The target was the tRNA threonylcarbamoyladenosine biosynthesis protein TsaE from Rhodobacterales.

Target sequence: MTDCTATLALATPDETTALGRRLAPQLRPGDTLLLDGPIGAGKSHFARAVIDARLRAMGRREDIPSPTYTLVQTYEAGDVTLIHADLYRLAGPDDAAELGLEDAWDAAICLIEWPDRLGSDAPAGALHLRLSLRPDGGRDAQLTGPADRWRAVLSDLTTAGAVDA

Starting minibinder sequence: MRRLAEKLSPEEQERAFDLLVEHGPDELRRQAPYLVEREIQILRLKDGSAVFTAGLRFRDPRSGRVYTEVYVFRRSRDGSVKVKFLASDR

Modelled complex:
């Protein structure tokens, strides 16, 4: 499977929100986003932007709390299930397997923070988002995933970053 | 047909918590009276089993501090329950 990669500069938290809002309508059940980066990089902010965009498209508003303490939060946007998981507190793949997420990969849109806790159980088709801190206070977002699913998506995201809208 | 995931009603969360306490470690049974908040999520698996993830907030009776513990438990199709402690910030 050939991968594709895009890198975007995010100067402000609003740009992280905009990225999430742009990506959200292009996701479908069976998609997984693996959200990587240090504490404070914006992983949860991005995940909430995606979830909020999908809920608002259905005319809904919900609180979107961090799943750090519950590990998993679920949302229904019409017929689409979204799962937001934060695996920071888990020791590794054996603990992650207890969550039963394997059955969700095909059925939901999954947003997974601290994905290294999955080890080799991470879905092969996932889009990997790595947020890194820039010296100037902004973020770089590097997105990598299988080209057959993600190339058109990444092309759209980089085109949106190039245009004024 | 049952969804992959769904919000539990307060009554469903209470029953889930009761199962967790019944099948969980003795320490959880001792902590149960100090529960101040719970949030329990369910994921229904292809084999007919269900996984419950429980974020439980307790007030320590000595210090008054609120702390969080995370448990997972699986209810198999035959009704059996297995509980695992995953994390604490105590």
């Amino acid at each position: 499977m050939t991968d594709c990669t895009a890198t975007l500069a995010l100067a402000t938290p609003d740009e992280t929100t905009a990225l999430g809002r742009r990506l959200a309508p292009q996701l479908r059940p069976g998609d997984t986003l693996l959200l990587d980066g240090p504490i404070g990089a914006g992983k949860s902010h991005f995940a909430r932007a995606v979830i909020d965009a999908r809920l608002r498209a259905m005319g809904r508003r919900e609180d979107i709390p961090s799943p750090t303490y519950t590990l998993v939060q679920t949302y229904e946007a019409g017929d689409v299930t979204l799962i937001h998981a934060d695996l920071y507190r888990l020791a590794g793949p054996d603990d992650a397997a207890e969550l039963g997420l394997e059955d969700a990969w095909d059925a939901a849109i999954c947003l997974i923070e601290w994905p290294d806790r999955l080890g080799s159980d991470a879905p092969a088709g996932a889009l990997h988002l790595r947020l890194s801190l820039r010296p100037d206070g902004g973020r770089d977002a590097q997105l990598t995933g299988p080209a057959d699913r993600w190339r058109a998506v990444l092309s759209d995201l980089t085109t949106a970053g190039a245009v004024d809208a | 047909m049952r969804r992959l995931a769904e919000k539990l009603s307060p009554e469903e969360q209470e029953r889930a918590f009761d199962l967790l306490v019944e099948h969980g470690p003795d320490e959880l049974r001792r902590q149960a009276p100090y529960l101040v908040e719970r949030e329990i999520q369910i994921l229904r698996l292809k084999d007919g089993s269900a996984v419950f993830t429980a974020g439980l907030r307790f007030r320590d009776p000595r210090s008054g501090r609120v702390y969080t513990e995370v448990y997972v438990f699986r209810r198999s199709r035959d009704g059996s329950v297995k509980v695992k402690f995953l994390a604490s910030d105590r």

All structures and binding outcomes described here were predicted, and none was measured experimentally.

The first variant, p.Val72Arg/p.Ala87Tyr, replaced two small binder strand residues that rested against target Glu98 and Arg89, respectively. It ranked far lower than the starting design, which remained the incumbent. No reliable binding pose emerged. Although arginine could complement Glu98, the added bulk may not have fitted.

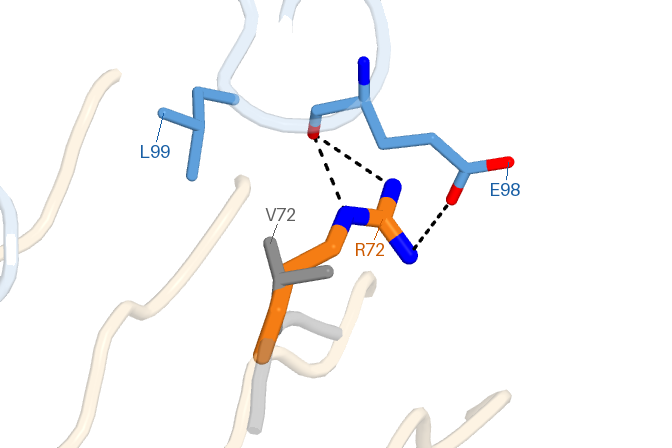
Binder edit p.Val72Arg near target Glu98 and Leu99, with the old side chain gray, the new one orange and target residues blue. Dashes in these pictures mark polar contacts in a single prediction; a bond that most other predictions lack is treated as absent in the text.

In p.Ala5His/p.Gln41Leu, both original binder residues touched target Thr74: Ala5 packed against it, while Gln41 hydrogen-bonded to it and also contacted target Gln73. The pair was predicted to impair binding severely, and the complex could not be modelled with confidence. Leucine cannot form side-chain hydrogen bonds, one possible cause.

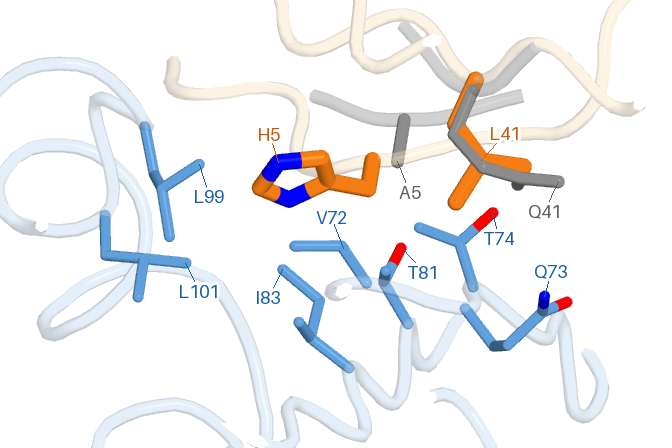
Edits p.Ala5His/p.Gln41Leu, overlaid on the earlier pose near target Gln73 and Thr74.

The variant p.Gln41Met/p.Val72Tyr removed the same glutamine together with the binder valine beside target Glu98. It was far inferior by the score and had no dependable pose. Either a lost hydrogen bond or a crowded aromatic ring could have been responsible.

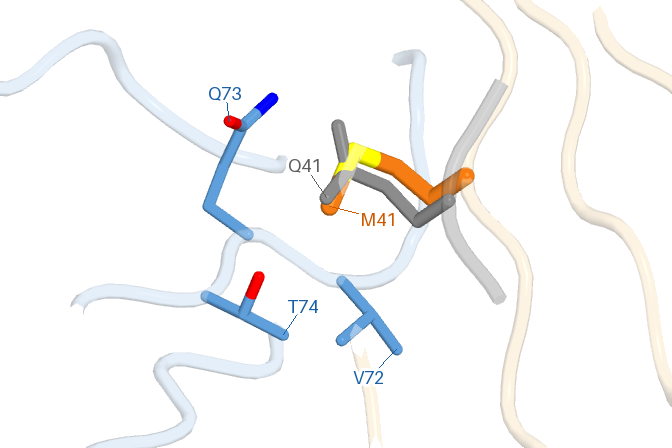
Edit p.Gln41Met beside target Val72, Gln73 and Thr74.

With p.Gln41Phe/p.Val72Gln, the binder's partner for target Thr74 became aromatic and its partner for Glu98 polar. This was expected to hurt greatly. The binder's placement was again uncertain, suggesting that position 41 needed polarity, that position 72 needed compactness, or both.

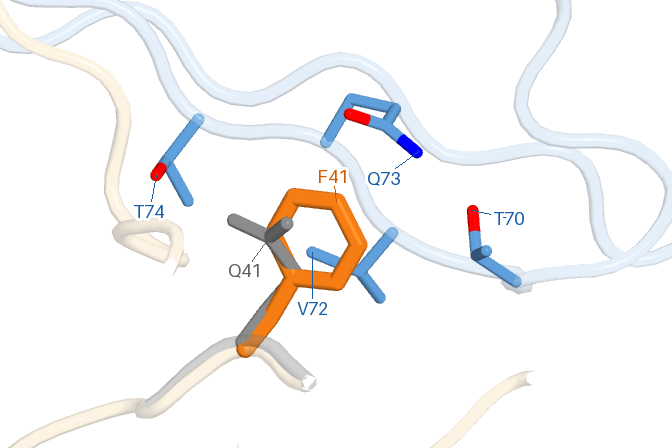
Edit p.Gln41Phe, superimposed on the earlier pose near target Gln73 and Thr74.

Next, p.Thr68Ala/p.Lys82Arg altered binder Thr68, which lay against target Tyr69, and Lys82, a fifth-strand residue with no stable partner. The variant ranked higher and became the incumbent. Ala68 kept the tyrosine contact and Arg82 formed a salt bridge with target Glu98, while binder Val70 and Leu86 gained contacts with target Thr70 and Leu71, respectively. Arginine's reach toward the acidic surface plausibly helped, though neither edit was tested alone.

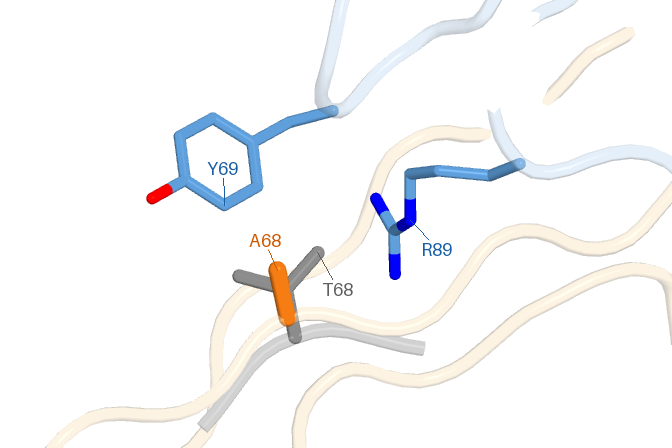
Edit p.Thr68Ala with target Tyr69 and Arg89.

The edits p.Val51Phe/p.Val72Tyr enlarged binder valines that touched target Leu99 and Glu98. They were predicted to diminish binding sharply. No credible pose was obtained, perhaps because the rings kept the binder's sheet from settling against the target.

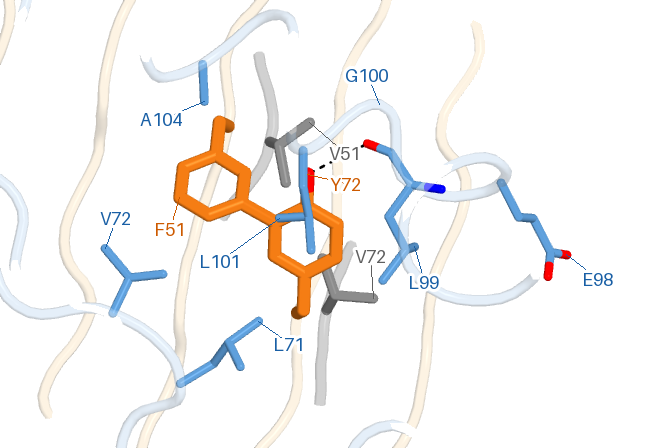
Edits p.Val51Phe/p.Val72Tyr near target Glu98 and Leu99.

A single edit, p.Ala87Gln, lengthened the fifth-strand alanine beside target Arg89. The result was inferior by the score. Gln87 packed against Arg89 and hydrogen-bonded to its backbone, but the recently gained contacts of binder Val70 and Leu86 disappeared. The new bond apparently did not repay the disturbed packing.

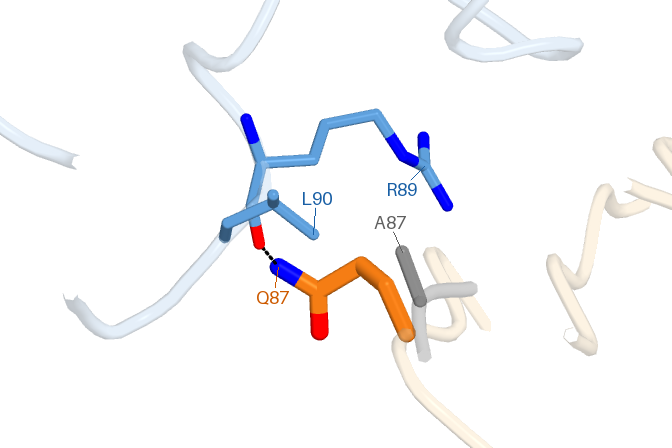
Edit p.Ala87Gln beside target Arg89 and Leu90.

In the second strand, p.Leu43Ile changed a residue that only grazed target Thr74, Ile83 and Leu99 through Leu101. The ranking was essentially unchanged, and the edit was not retained. Isoleucine sat just as loosely, as suited a swap between similar hydrophobic residues, and contacts elsewhere were both gained and lost.

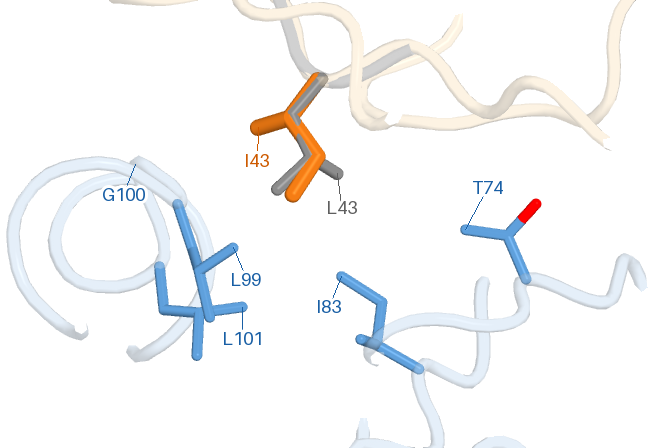
Edit p.Leu43Ile among target Ile83, Leu99, Gly100 and Leu101.

The loop edit p.Leu4Pro replaced a leucine resting on target Ala104 and Ala107. It was predicted to improve binding and was carried forward. Pro4 kept both contacts and added target Thr81; binder Arg2 gained a hydrogen bond to the backbone of target Asp103, and binder Leu43 met target Leu101. Proline's restricted backbone may have held the loop in a favorable shape.

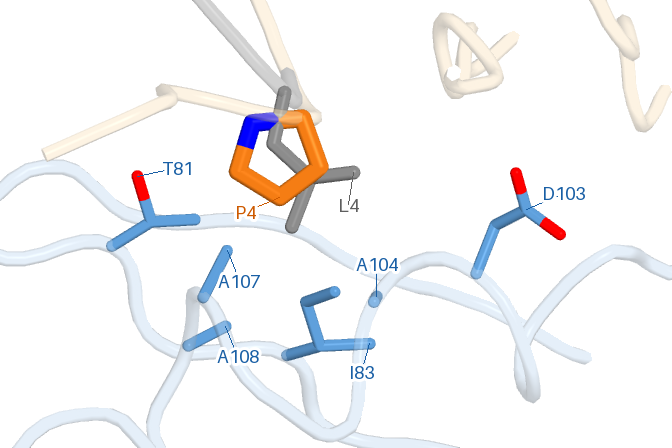
Edit p.Leu4Pro near target Thr81, Ala104 and Ala107.

The variant p.Thr53Ile/p.Val70Ser changed neighboring binder strands, where Thr53 skimmed target Thr70, Leu71, Val72 and Leu99, and Val70 leaned on target Leu71. Superior by the score, it became the incumbent. Ile53 packed against target Leu71, Val72 and Leu99, while Ser70 kept the Leu71 contact and hydrogen-bonded to the backbone of target Tyr69. The pair probably covered a hydrophobic patch while satisfying a polar group at its edge.

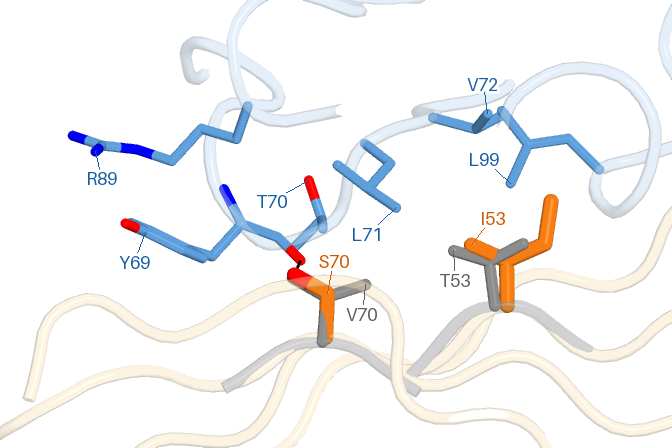
Edits p.Thr53Ile/p.Val70Ser with target Tyr69, Leu71, Val72 and Leu99.

Before p.Arg2Gln/p.Ser88Ala, binder Arg2 bonded to the backbone of target Asp103 and formed a salt bridge with Asp106, whereas binder Ser88 had no consistent contact. The variant ranked lower. Gln2 lost both interactions and Ala88 merely brushed target Arg89, so removing a positive charge near the aspartates was the likelier cause.

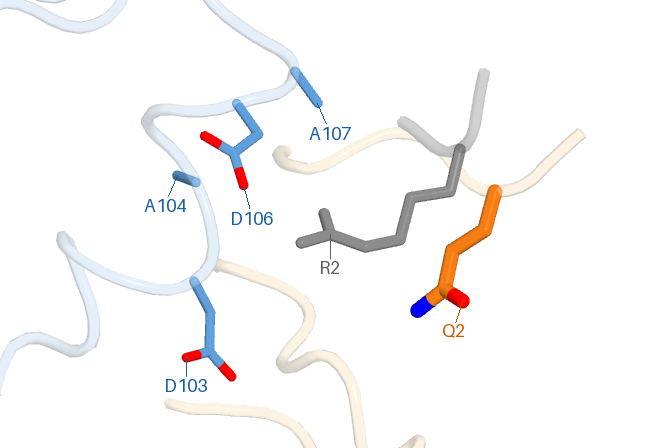
Edit p.Arg2Gln near target Asp103 and Asp106.

The variant p.Arg3Lys/p.Ala5Tyr/p.Lys84His/p.Leu86Arg altered both ends of the binder. Arg3 had formed salt bridges with target Glu76 and Asp79, and Lys84 with target Asp95 and Glu98; Ala5 had touched target Thr74, and Leu86 target Leu71, Leu90 and Asp95. The combination was predicted to impair binding greatly. Tyr5 made extensive new contacts, including with target Ile83 and Leu101, but those salt bridges vanished and Arg86 found no steady partner. Lost charge pairing and hydrophobic packing presumably outweighed any gain.

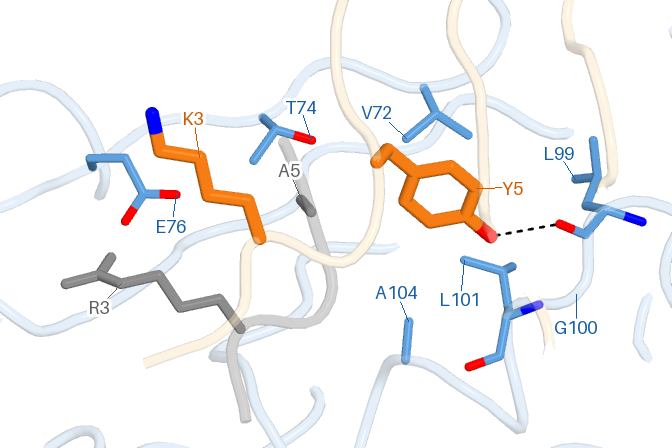
Edits p.Arg3Lys/p.Ala5Tyr near target Thr74, Glu76, Leu99 and Leu101.

In p.Glu69Met/p.Leu86Met, methionines replaced a binder glutamate that scarcely reached target Tyr69 and the leucine lying on target Leu71, Leu90 and Asp95. Predicted binding stayed about level, and the incumbent stood. Met69 made no lasting contact, while Met86 preserved the leucine's partners and added target Glu98, suggesting that another flexible hydrophobic residue could serve there.

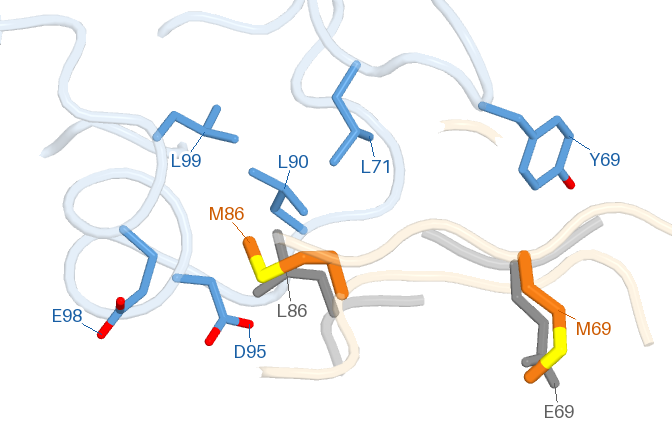
Edits p.Glu69Met/p.Leu86Met with target Tyr69, Leu71, Leu90 and Asp95.

The pair p.Ala54Asn/p.Ser70Leu changed binder Ala54, marginally in contact with target Tyr69, and the serine bonded to that tyrosine's backbone. It ranked far lower. Asn54 had no stable partner, and Leu70 touched target Thr70 and Leu71 without the hydrogen bond. Binder Gln41 also lost part of its hold, so the larger leucine may have displaced the sheet.

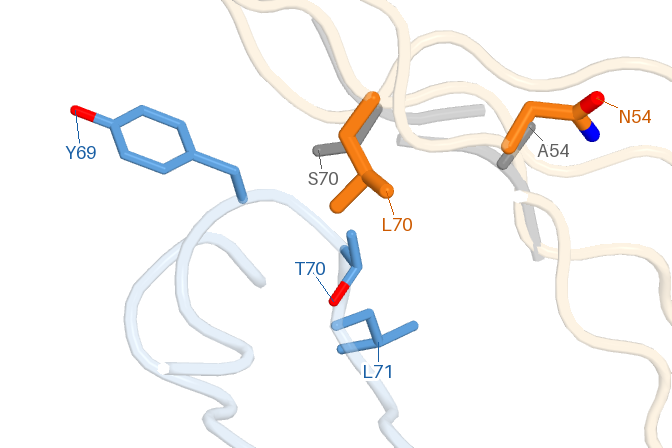
Edits p.Ala54Asn/p.Ser70Leu beside target Tyr69, Thr70 and Leu71.

With p.Leu43Phe/p.Lys46Phe, rings replaced the loosely seated binder Leu43 and a loop lysine that engaged target Asp103 and formed a salt bridge with Asp106. These edits were expected to hurt severely. Phe43 reached target Val72 and Ile83, but Phe46 lost the salt bridge and its backbone hydrogen bond to Asp103. A nonpolar ring probably suited that acidic site poorly, although crowding at position 43 could also have contributed.

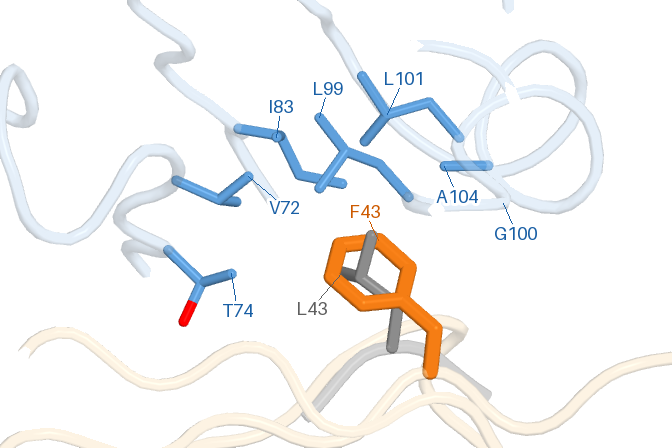
Edit p.Leu43Phe near target Val72, Ile83 and Leu101.

The variant p.Ala54Val/p.Asp89Leu edited two binder neighbors of target Tyr69: Ala54 grazed it, and Asp89 packed against it from a loop. It was about equal by the score and was not kept. Val54 made no steady contact and Leu89 lay against target Arg89, so the extra hydrophobicity seemed to offer little.

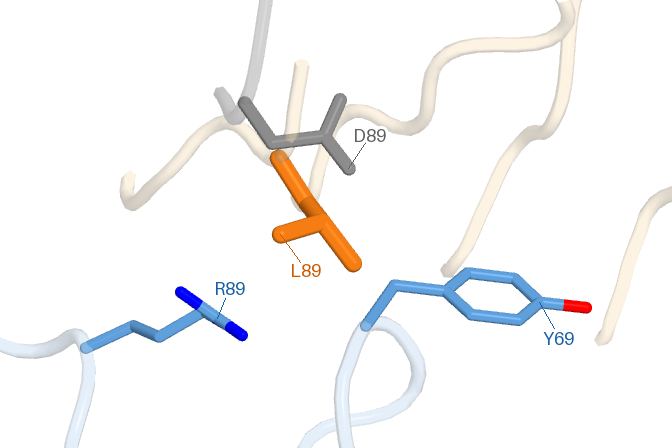
Edit p.Asp89Leu with target Tyr69 and Arg89.

The edits p.Glu6Ser/p.Lys7Arg/p.Gln41Asn/p.Leu43Ile spanned the binder's first two strands. Glu6 had lacked a stable contact, Lys7 and Gln41 had hydrogen-bonded to target Thr74, and Leu43 had lain loosely near target Gly100 and Leu101. The variant was predicted to boost binding and was adopted. Asn41 bonded to Thr74 and to the backbones of target Val72 and Thr74, and Ile43 packed against Gly100 and Leu101. Ser6 and Arg7 made only glancing contact, and binder Arg2 lost its interactions. The shorter amide may have drawn the strands closer, but it was never tested alone; p.Leu43Ile by itself had earlier been neutral.

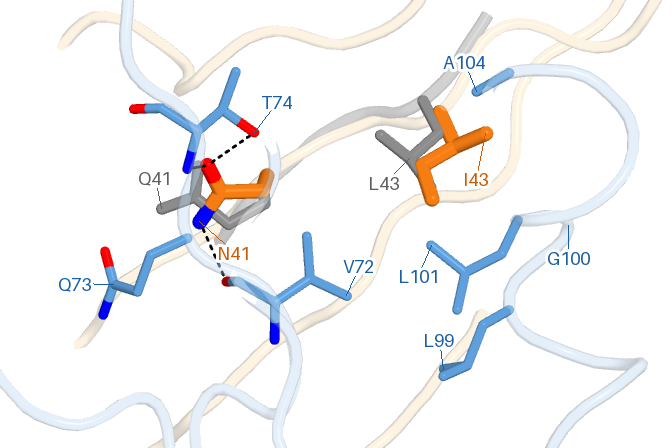
Edits p.Gln41Asn/p.Leu43Ile with target Val72, Thr74, Gly100 and Leu101.

This last incumbent was the best design overall and ranked far higher than the start. It carried p.Leu4Pro/p.Glu6Ser/p.Lys7Arg/p.Gln41Asn/p.Leu43Ile/p.Thr53Ile/p.Thr68Ala/p.Val70Ser/p.Lys82Arg, and its interface was modelled with confidence.

Final sequence: MRRPASRLSPEEQERAFDLLVEHGPDELRRQAPYLVEREINIIRLKDGSAVFIAGLRFRDPRSGRVYAESYVFRRSRDGSVRVKFLASDR

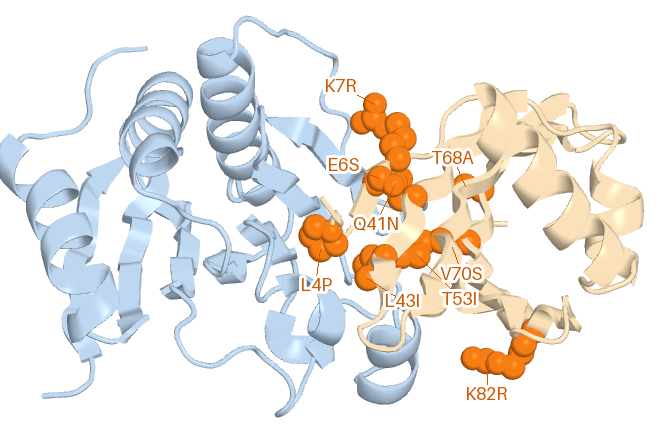
The final complex, with the target pale blue, the binder pale orange and side chains that differ from the start as orange spheres.

Overall, the predictions favored a binder sheet with moderately sized aliphatic residues at positions 43, 51, 53 and 86, covering target Leu71, Val72, Leu90, Leu99 and Leu101. Beside these, they favored short hydrogen-bonding residues, Asn41 for the target strand around Thr74 and Ser70 for the backbone of target Tyr69, along with proline at binder position 4. Positive charges suited the acidic rim: binder Arg3 faced target Glu76, Lys46 faced Asp106, and Arg82 and Lys84 faced the Asp95 and Glu98 patch. The predictions disfavored variants that made binder position 41 nonpolar, enlarged positions 51, 70, 72 or 87, charged position 86, or removed rim salt bridges at positions 46 and 84, although most of those cautions rested on edits made in combination.